A nanobody against a NarL/FixJ family response regulator

The nanobody covers the side of a helix rich in small residues, a neighbouring acidic strand and the loop that follows it. This surface belongs to a DNA-binding NarL/FixJ family response regulator from Actinomycetes. All structures and outcomes here are computed, and none was measured in an experiment.

Target sequence: MRGKGPSSAVAVHVAVVDPLPMFQQGVATVLAAAGYAVEEPADVLAWVRRDSRVVVLLTLGGEREWDLLGQLRGKEPAPAVIALLEEGAPVGLGVRAVRAGARSVLWRQVTAGALRRTVDATVDGQAVLPSVVAAALAAGTPTTAGRQSRLSEEQLSWLRRLAVGVTVAQLADDVGYSERAMYRLLHAVYQEMGVRTRVQAIMQAQDSGWLRPETGGPTAGPPGRG

Starting nanobody: EVQLVESGGGVVQPGGSLRLSCAASGFTLSDHAMYWYRQAAGIERELIASIYSDGSLYYVDSVKGRFTISRDNSENTMYLQMNSLRAEDTGLYYCAALIRSGSPSRIYKIYWGQGTLVTVSS

The predicted pose of the binder on its target:
């Protein structure tokens, strides 16, 4: 037996925070068979205060879970968190998860082997990331954090108007550019987002939550690149 | 109080068949996910087959089409029918149950049988 999970010096406890019972059962099967103590705590913030080494598998399904990730980061000591995202999630959500405090990121449609390896590596102090998320972090690619995108607030307002059906000609007139200039400026936005078309840009922005209006005043920032 | 007892292992020639049994006590087998694992000498246990409470099944590729997992709820027993046995199927076979308990916080515990030896001799 290649070992029963972590070293015998310190028992490792894994919390599974996910809304789907069949997913919880699948994760528990894999990890318990590997020797991990697996739990579904009622209150994971209280649970991580235990005096044992802990890992939290946290599915980031909504803003409540994103808030929870931030609260876990604030614990002393902060637990190791593996963030779970739906396969097909925008890469920027993976970047956001790491910046919010996750040590590792996994697509939720994971094999038993990949799950086991990610937990083992995270316990050992390593970070396991999908290659596209790692590449985005290294390149400084804009996140989907909503409040800290690399696109300027002005560029985000352009996408919001296009998303509700404003034409490029109408947008150009509204913001004081020629139509030709507006196409050039939007092309730069598309390049920054890593997409080629207006439809792709709107879809990515919707999936990333960027189309929600900001509540604060306007922010003057350079058009982001990279 | 939870116990799993395997039986039915033995020596068989390649191409032969065996049926393993896993008798469960202390819980209702059909309410939980149940598993067969195999351990060859010097290698960690590997999952080979699963039956879930809803009756759905899973097999690893190396046994698919040759092994069949089933259960008899009236006898609280799980089975593994092993056909077309190969030398590489030799090993100690374990049944396992994943039992979820507790409220409001829930804890998973895996229970193992003692294992039954299958030897496929050339």
């Amino acid at each position: 037996m290649r070992g029963k999970g972590p070293s015998s010096a310190v028992a490792v406890h894994v919390a599974v925070v996910d809304p789907l019972p069949m997913f919880q059962q699948g994760v528990a099967t894999v990890l318990a068979a590997a020797g991990y103590a697996v739990e579904e705590p009622a209150d994971v913030l209280a649970w991580v205060r235990r005096d044992s080494r802990v890992v939290v598998l946290l599915t980031l399904g909504g803003e409540r879970e994103w808030d929870l990730l931030g609260q876990l980061r604030g614990k002393e000591p902060a637990p190791a968190v593996i963030a779970l995202l739906e396969e097909g999630a925008p890469v920027g959500l993976g970047v956001r998860a790491v910046r919010a405090g996750a040590r590792s990121v996994l697509w939720r449609q994971v094999t038993a082997g990949a799950l086991r390896r990610t937990v083992d590596a995270t316990v050992d102090g390593q970070a396991v990331l999908p290659s596209v998320v790692a590449a985005a972090l290294a390149a400084g690619t804009p996140t989907t954090a909503g409040r800290q995108s690399r696109l300027s607030e002005e560029q985000l307002s352009w996408l919001r108007r296009l998303a509700v059906g404003v034409t490029v000609a109408q947008l150009a007139d509204d913001v004081g550019y020629s139509e030709r200039a507006m196409y050039r400026l939007l092309h730069a936005v598309y390049q920054e987002m890593g997409v080629r078309t207006r439809v792709q840009a709107i879809m990515q922005a919707q999936d990333s939550g960027w189309l929600r209006p900001e509540t604060g005043g306007p922010t003057a920032g350079p058009p982001g690149r990279g | 109080e939870v116990q799993l007892v395997e039986s039915g292992g033995g020596v068989v020639q390649p191409g032969g068949s065996l049926r393993l049994s896993c008798a469960a006590s202390g819980f209702t087998l059909s309410d939980h996910a149940m598993y067969w694992y195999r351990q060859a000498a010097g290698i960690e246990r590997e999952l080979i087959a699963s039956i879930y409470s809803d009756g759905s099944l899973y097999y690893v590729d190396s046994v698919k089409g040759r092994f069949t997992i089933s259960r008899d709820n009236s006898e609280n027993t799980m089975y593994l029918q092993m056909n077309s046995l190969r030398a590489e199927d030799t090993g100690l076979y374990y049944c396992a149950a994943l039992i979820r308990s507790g409220s409001p916080s829930r804890i998973y515990k895996i229970y193992w049988g003692q294992g039954t030896l299958v030897t496929v001799s050339s």

Numbering runs sequentially along each chain, with no antibody scheme. The binder's third binding loop, CDR3, pairs its backbone with the target strand at Val38 and Glu40 and reaches the helix at Ala28, Thr29, Ala32 and Ala33. Each variant is made from the working design, the best so far, and compared with it.

Changing binder Tyr52 to Met and Arg106 to Tyr gives a predicted gain. In CDR2, Tyr52 only grazes target Gln25, whereas the flexible methionine finds a nonpolar partner in target Met22. In CDR3, Tyr106 gives up a salt bridge to target Glu40 but keeps the packing and backbone hydrogen bond. Either substitution could be responsible, and both enter the working design.

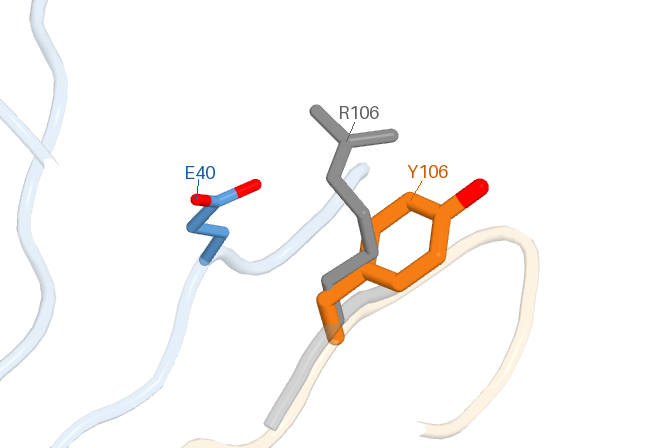
Arg106 to Tyr beside target Glu40, with the old side chain gray, the new one orange and the target blue. Here and below, any dashes link polar atoms that lie close in one sampled model; some don't hold up in repeat predictions, and the text doesn't count them.

With Met52 to Tyr and Tyr108 to Ile, the variant ranks far worse and is dropped. In the working design, CDR3's Tyr108 lies against target Ala28, Val38 and Glu40, hydrogen bonds to Glu40 and pairs backbones with Val38. The variant cannot be placed reliably, so its contacts are unknown. Since the starting design accommodates Tyr52, suspicion falls on isoleucine, which lacks tyrosine's reach and hydroxyl.

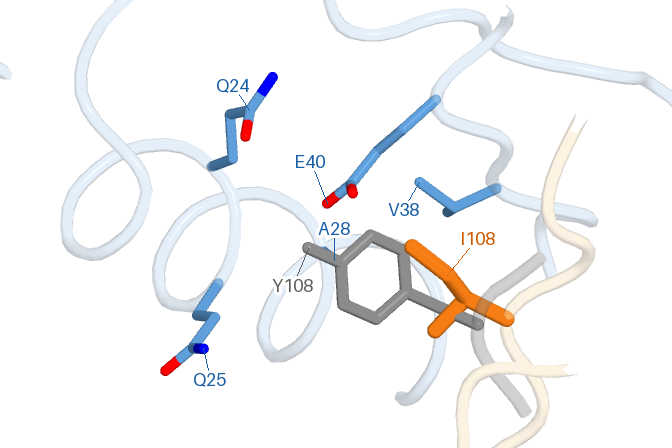
Tyr108 to Ile, with target Gln24, Gln25, Ala28, Val38 and Glu40.

Tyr106 to Arg with Tyr108 to Leu brings a large predicted loss, and neither is kept. No dependable complex emerges. Arginine merely restores a starting residue that pairs with target Glu40, so the likelier problem is that leucine cannot span helix and strand as Tyr108 does.

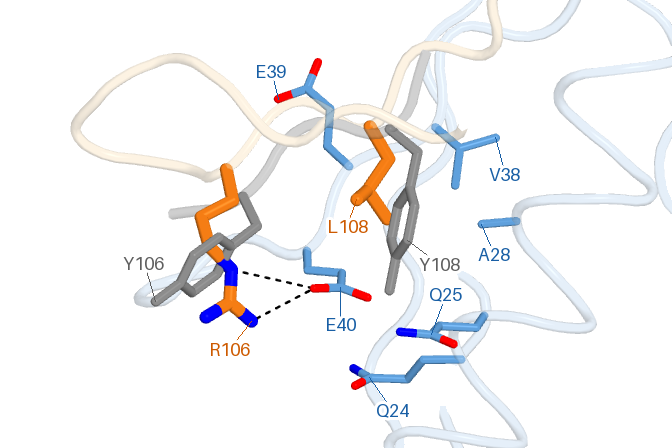
Tyr108 to Leu and Tyr106 to Arg, near target Ala28, Val38 and Glu40.

Pairing Tyr106 to Trp with Tyr108 to Phe comes out far behind in the prediction and is set aside. Both positions stay aromatic, yet the binding geometry becomes uncertain. Phenylalanine has no hydroxyl to offer target Glu40, and tryptophan adds bulk beside that same residue. Either could matter.

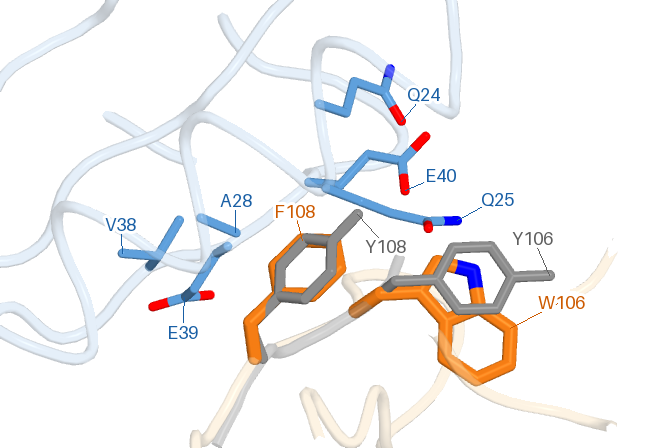
Tyr108 to Phe and Tyr106 to Trp, near target Ala28, Val38 and Glu40.

Tyr35 to Trp and Pro104 to Glu together rank far worse, leaving the working design unchanged. Tyr35, in CDR1, packs against and hydrogen bonds to target Thr29, while Pro104, in CDR3, rests on target Ala42. The variant has no trustworthy placement. Tryptophan may crowd the helix, or glutamate may be repelled by the acidic strand.

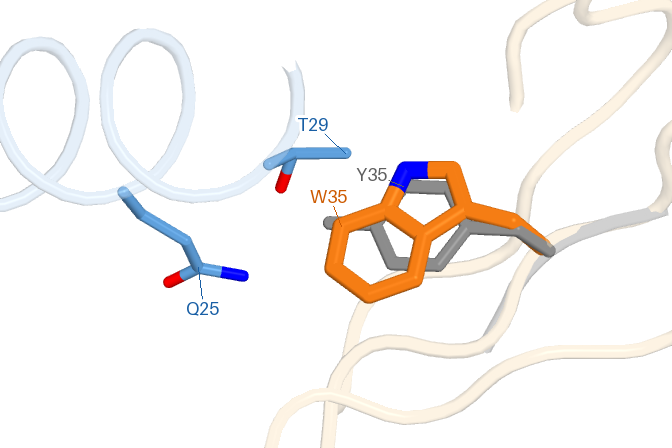
Tyr35 to Trp overlaid on the working design's pose, with target Gln25 and Thr29.

At the same positions, Tyr35 to Met and Pro104 to Leu come out about level and are not adopted. Met35 still touches target Thr29, without the hydrogen bond, and Leu104 only brushes target Glu40 and Ala42. Binder Ala33, Met52 and Ser53 gain contact with target Gln25, while Met52 leaves target Met22. These changes may roughly cancel.

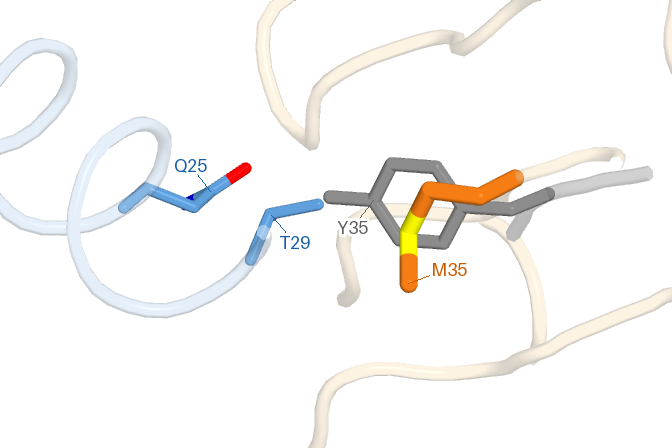
Tyr35 to Met, with target Gln25 and Thr29.

A large predicted loss follows Leu98 to Met and Arg100 to His, both in CDR3, and the pair is discarded. Leu98 sits against target Gln25, Ala28 and Thr29, and Arg100 forms a salt bridge with target Glu40. The new contacts are unresolved. Histidine, shorter and mostly neutral, probably cannot sustain that bridge, and methionine may fit the helix less snugly.

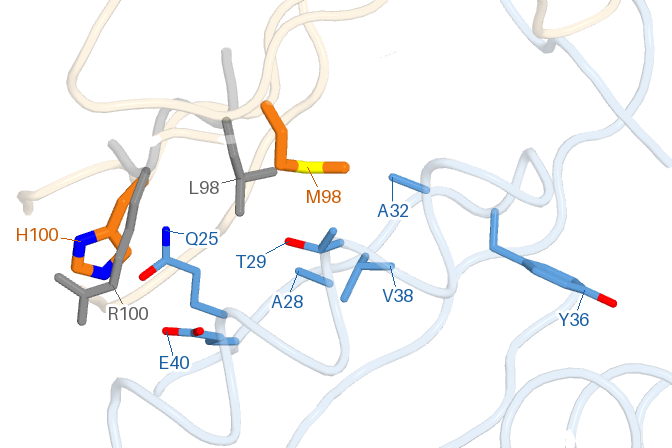
Leu98 to Met and Arg100 to His, with target residues including Gln25, Ala28, Thr29 and Glu40.

The variant carrying Tyr108 to His and Ile110 to Thr ranks far worse and is not retained. Ile110, in CDR3, covers target Ala32 and Ala33, whose methyl groups suit a nonpolar partner. With no credible pose to inspect, one inference is that threonine covers them poorly. Histidine may also fall short of Tyr108's reach to target Glu40.

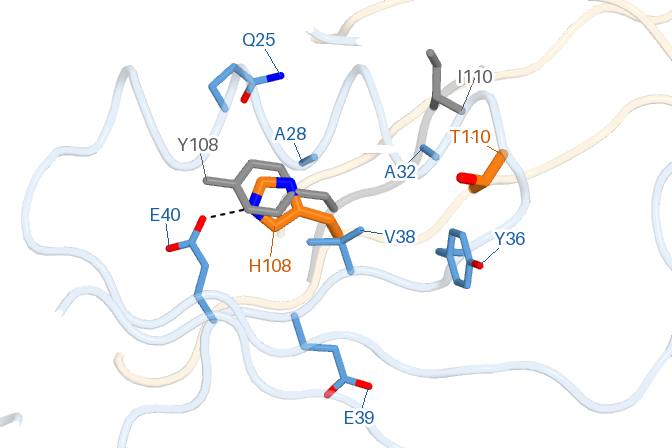
Tyr108 to His and Ile110 to Thr, near target Ala28, Ala32, Val38 and Glu40.

Tyr35 to Thr with Pro104 to Val brings a large predicted gain. Thr35 keeps the packing against target Thr29 but loses the hydrogen bond, and Val104 only skims target Ala42. The new contacts lie elsewhere: binder Ala33 meets target Gln25, and binder Ser53 hydrogen bonds to it, including through the backbone. A smaller residue at 35 may let CDR1 and CDR2 settle against the helix, here without Met52 losing target Met22. Valine's share cannot be separated, and both substitutions are carried forward.

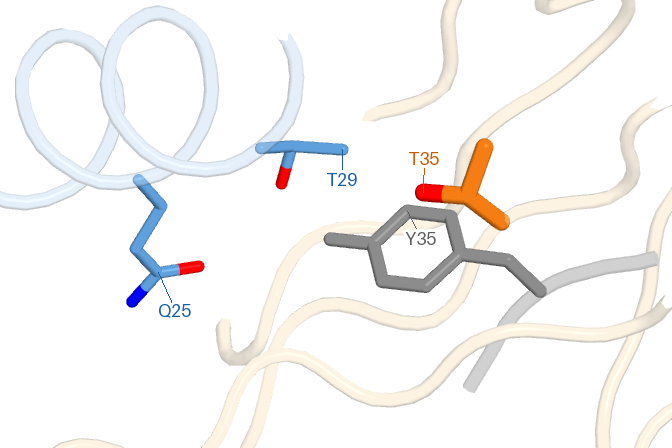
Tyr35 to Thr, with target Gln25 and Thr29.

Combining Val104 to Leu with Tyr108 to Phe puts the variant far behind in the prediction, so the working design stands. No reliable arrangement is found. Val104 makes little contact and leucine is tolerated there alongside Met35, which points to Tyr108's hydroxyl and its hydrogen bond to target Glu40 as the likely loss.

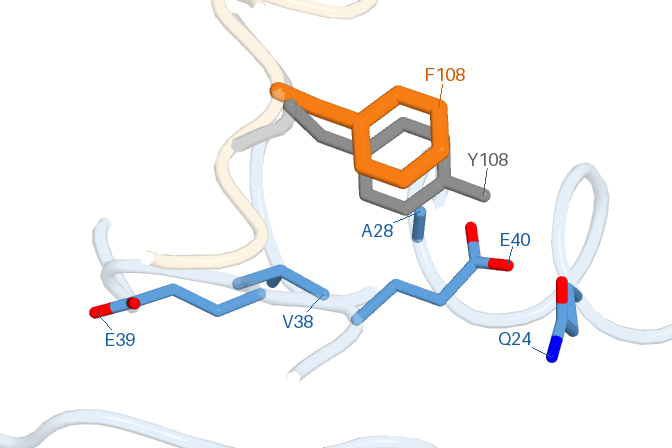
Tyr108 to Phe overlaid on the working design's pose, near target Ala28, Val38 and Glu40.

Binder Ala33 to Gly and Tyr106 to Asn rank far worse and are left behind. In CDR1, glycine loses most of alanine's contact with target Gln25. Asn106 keeps the packing and backbone pairing with target Glu40 and even adds a hydrogen bond. That bond apparently cannot offset the missing methyl group, a looser backbone or the loss of the ring.

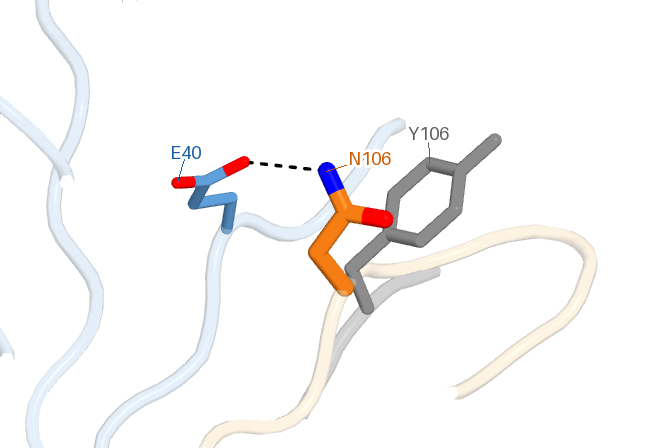
Tyr106 to Asn beside target Glu40.

For Ile107 to Arg with Ile110 to Asp, the predicted loss is large, and neither is adopted. Ile107, in CDR3, lies against target Glu39. Arginine might seem a natural partner for it, but the variant yields no convincing complex to show such a pairing. Aspartate at 110 would put a charge against target Ala32 and Ala33, a plausible penalty.

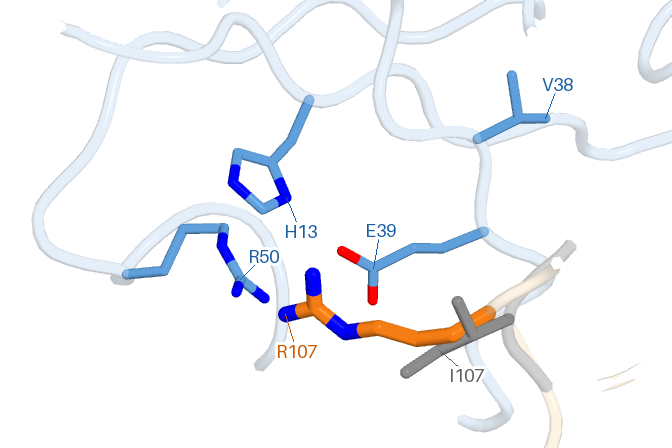
Ile107 to Arg overlaid on the working design's pose, with target His13, Val38, Glu39 and Arg50.

Met52 to Asp and Ile107 to Val come out far behind in the prediction, and the variant is dropped. Its position on the target is uncertain. Aspartate replaces the nonpolar partner of target Met22 with a short, charged group, which seems more disruptive than trimming one carbon beside target Glu39.

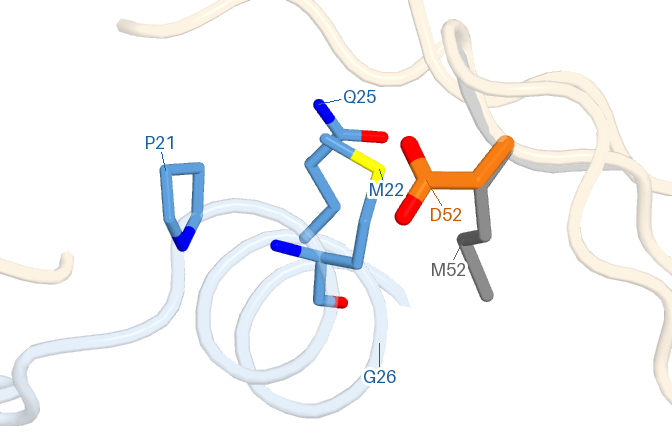
Met52 to Asp overlaid on the working design's pose, with target Pro21, Met22, Gln25 and Gly26.

With Thr35 to Ser and Ile107 to Val, the variant ranks better and becomes the working design. Val107 preserves the packing against target Glu39, which further implicates Asp52 in the preceding loss. Ser35 hardly reaches target Thr29, but binder Met52 now also lies against target Gln25 and Gly26. Framework Glu44 regains the salt bridge to target Arg116 seen at the start. Smaller side chains may allow a closer fit, though neither substitution is tested alone.

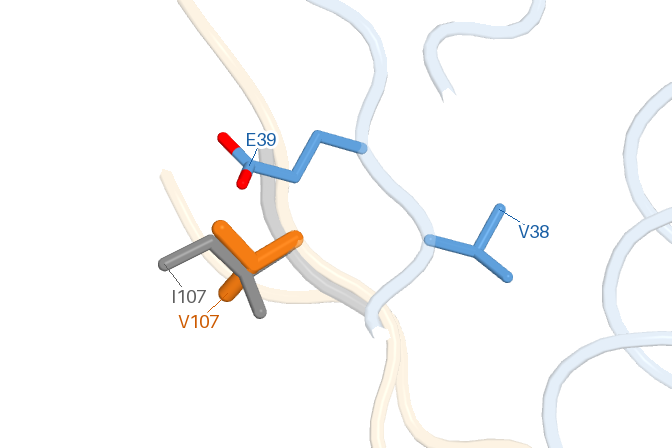
Ile107 to Val, with target Val38 and Glu39.

Changing Ser53 to Asp and Leu98 to Glu produces a large predicted loss, and neither is kept. Ser53 hydrogen bonds to target Gln25, and Leu98 covers target Gln25, Ala28 and Thr29. The variant cannot be positioned with confidence, but burying carboxylates against this uncharged stretch of helix would be expected to cost binding energy.

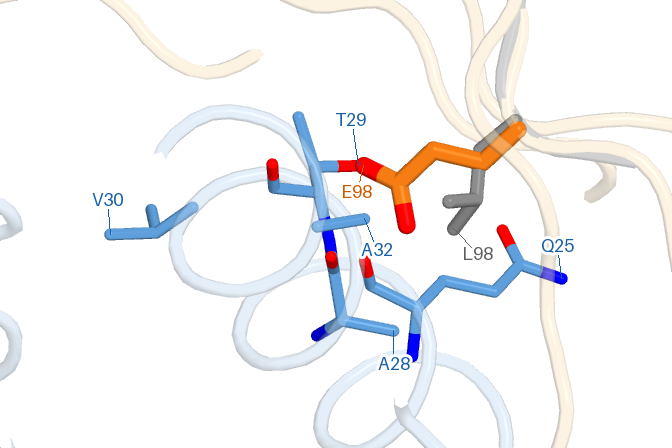
Leu98 to Glu overlaid on the working design's pose, near target Gln25, Ala28 and Thr29.

The best design overall carries Tyr35 to Ser, Tyr52 to Met, Pro104 to Val, Arg106 to Tyr and Ile107 to Val. It ranks far better than the start, with a confidently predicted interface.

Final nanobody: EVQLVESGGGVVQPGGSLRLSCAASGFTLSDHAMSWYRQAAGIERELIASIMSDGSLYYVDSVKGRFTISRDNSENTMYLQMNSLRAEDTGLYYCAALIRSGSVSYVYKIYWGQGTLVTVSS

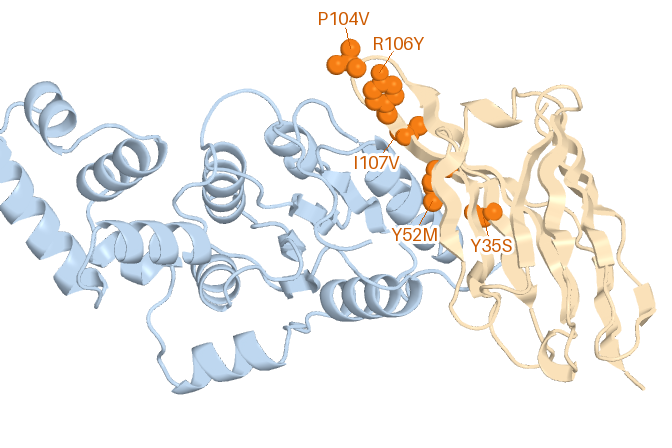
The final complex, with the target pale blue, the binder pale orange and side chains that differ from the start as orange spheres.

Along the target strand, the predictions favor backbone pairing from binder positions 106 and 108, with Arg100 and the Tyr108 hydroxyl engaging target Glu40. Tyr108 has the strongest case for being preserved: every variant replacing it ranks far worse, although each carries a second substitution. Tyrosine suits 106, and valine or isoleucine suits 107.

Along the helix, they favor nonpolar cover from binder Met52, Leu98 and Ile110, supported by framework Tyr37 and Trp112. They also favor serine or threonine at 35, with binder Ala33 and Ser53 meeting target Gln25. As far as paired substitutions can show, the things to avoid are extra bulk at 35, loss of the Arg100 charge, and acidic side chains facing the uncharged helix surface.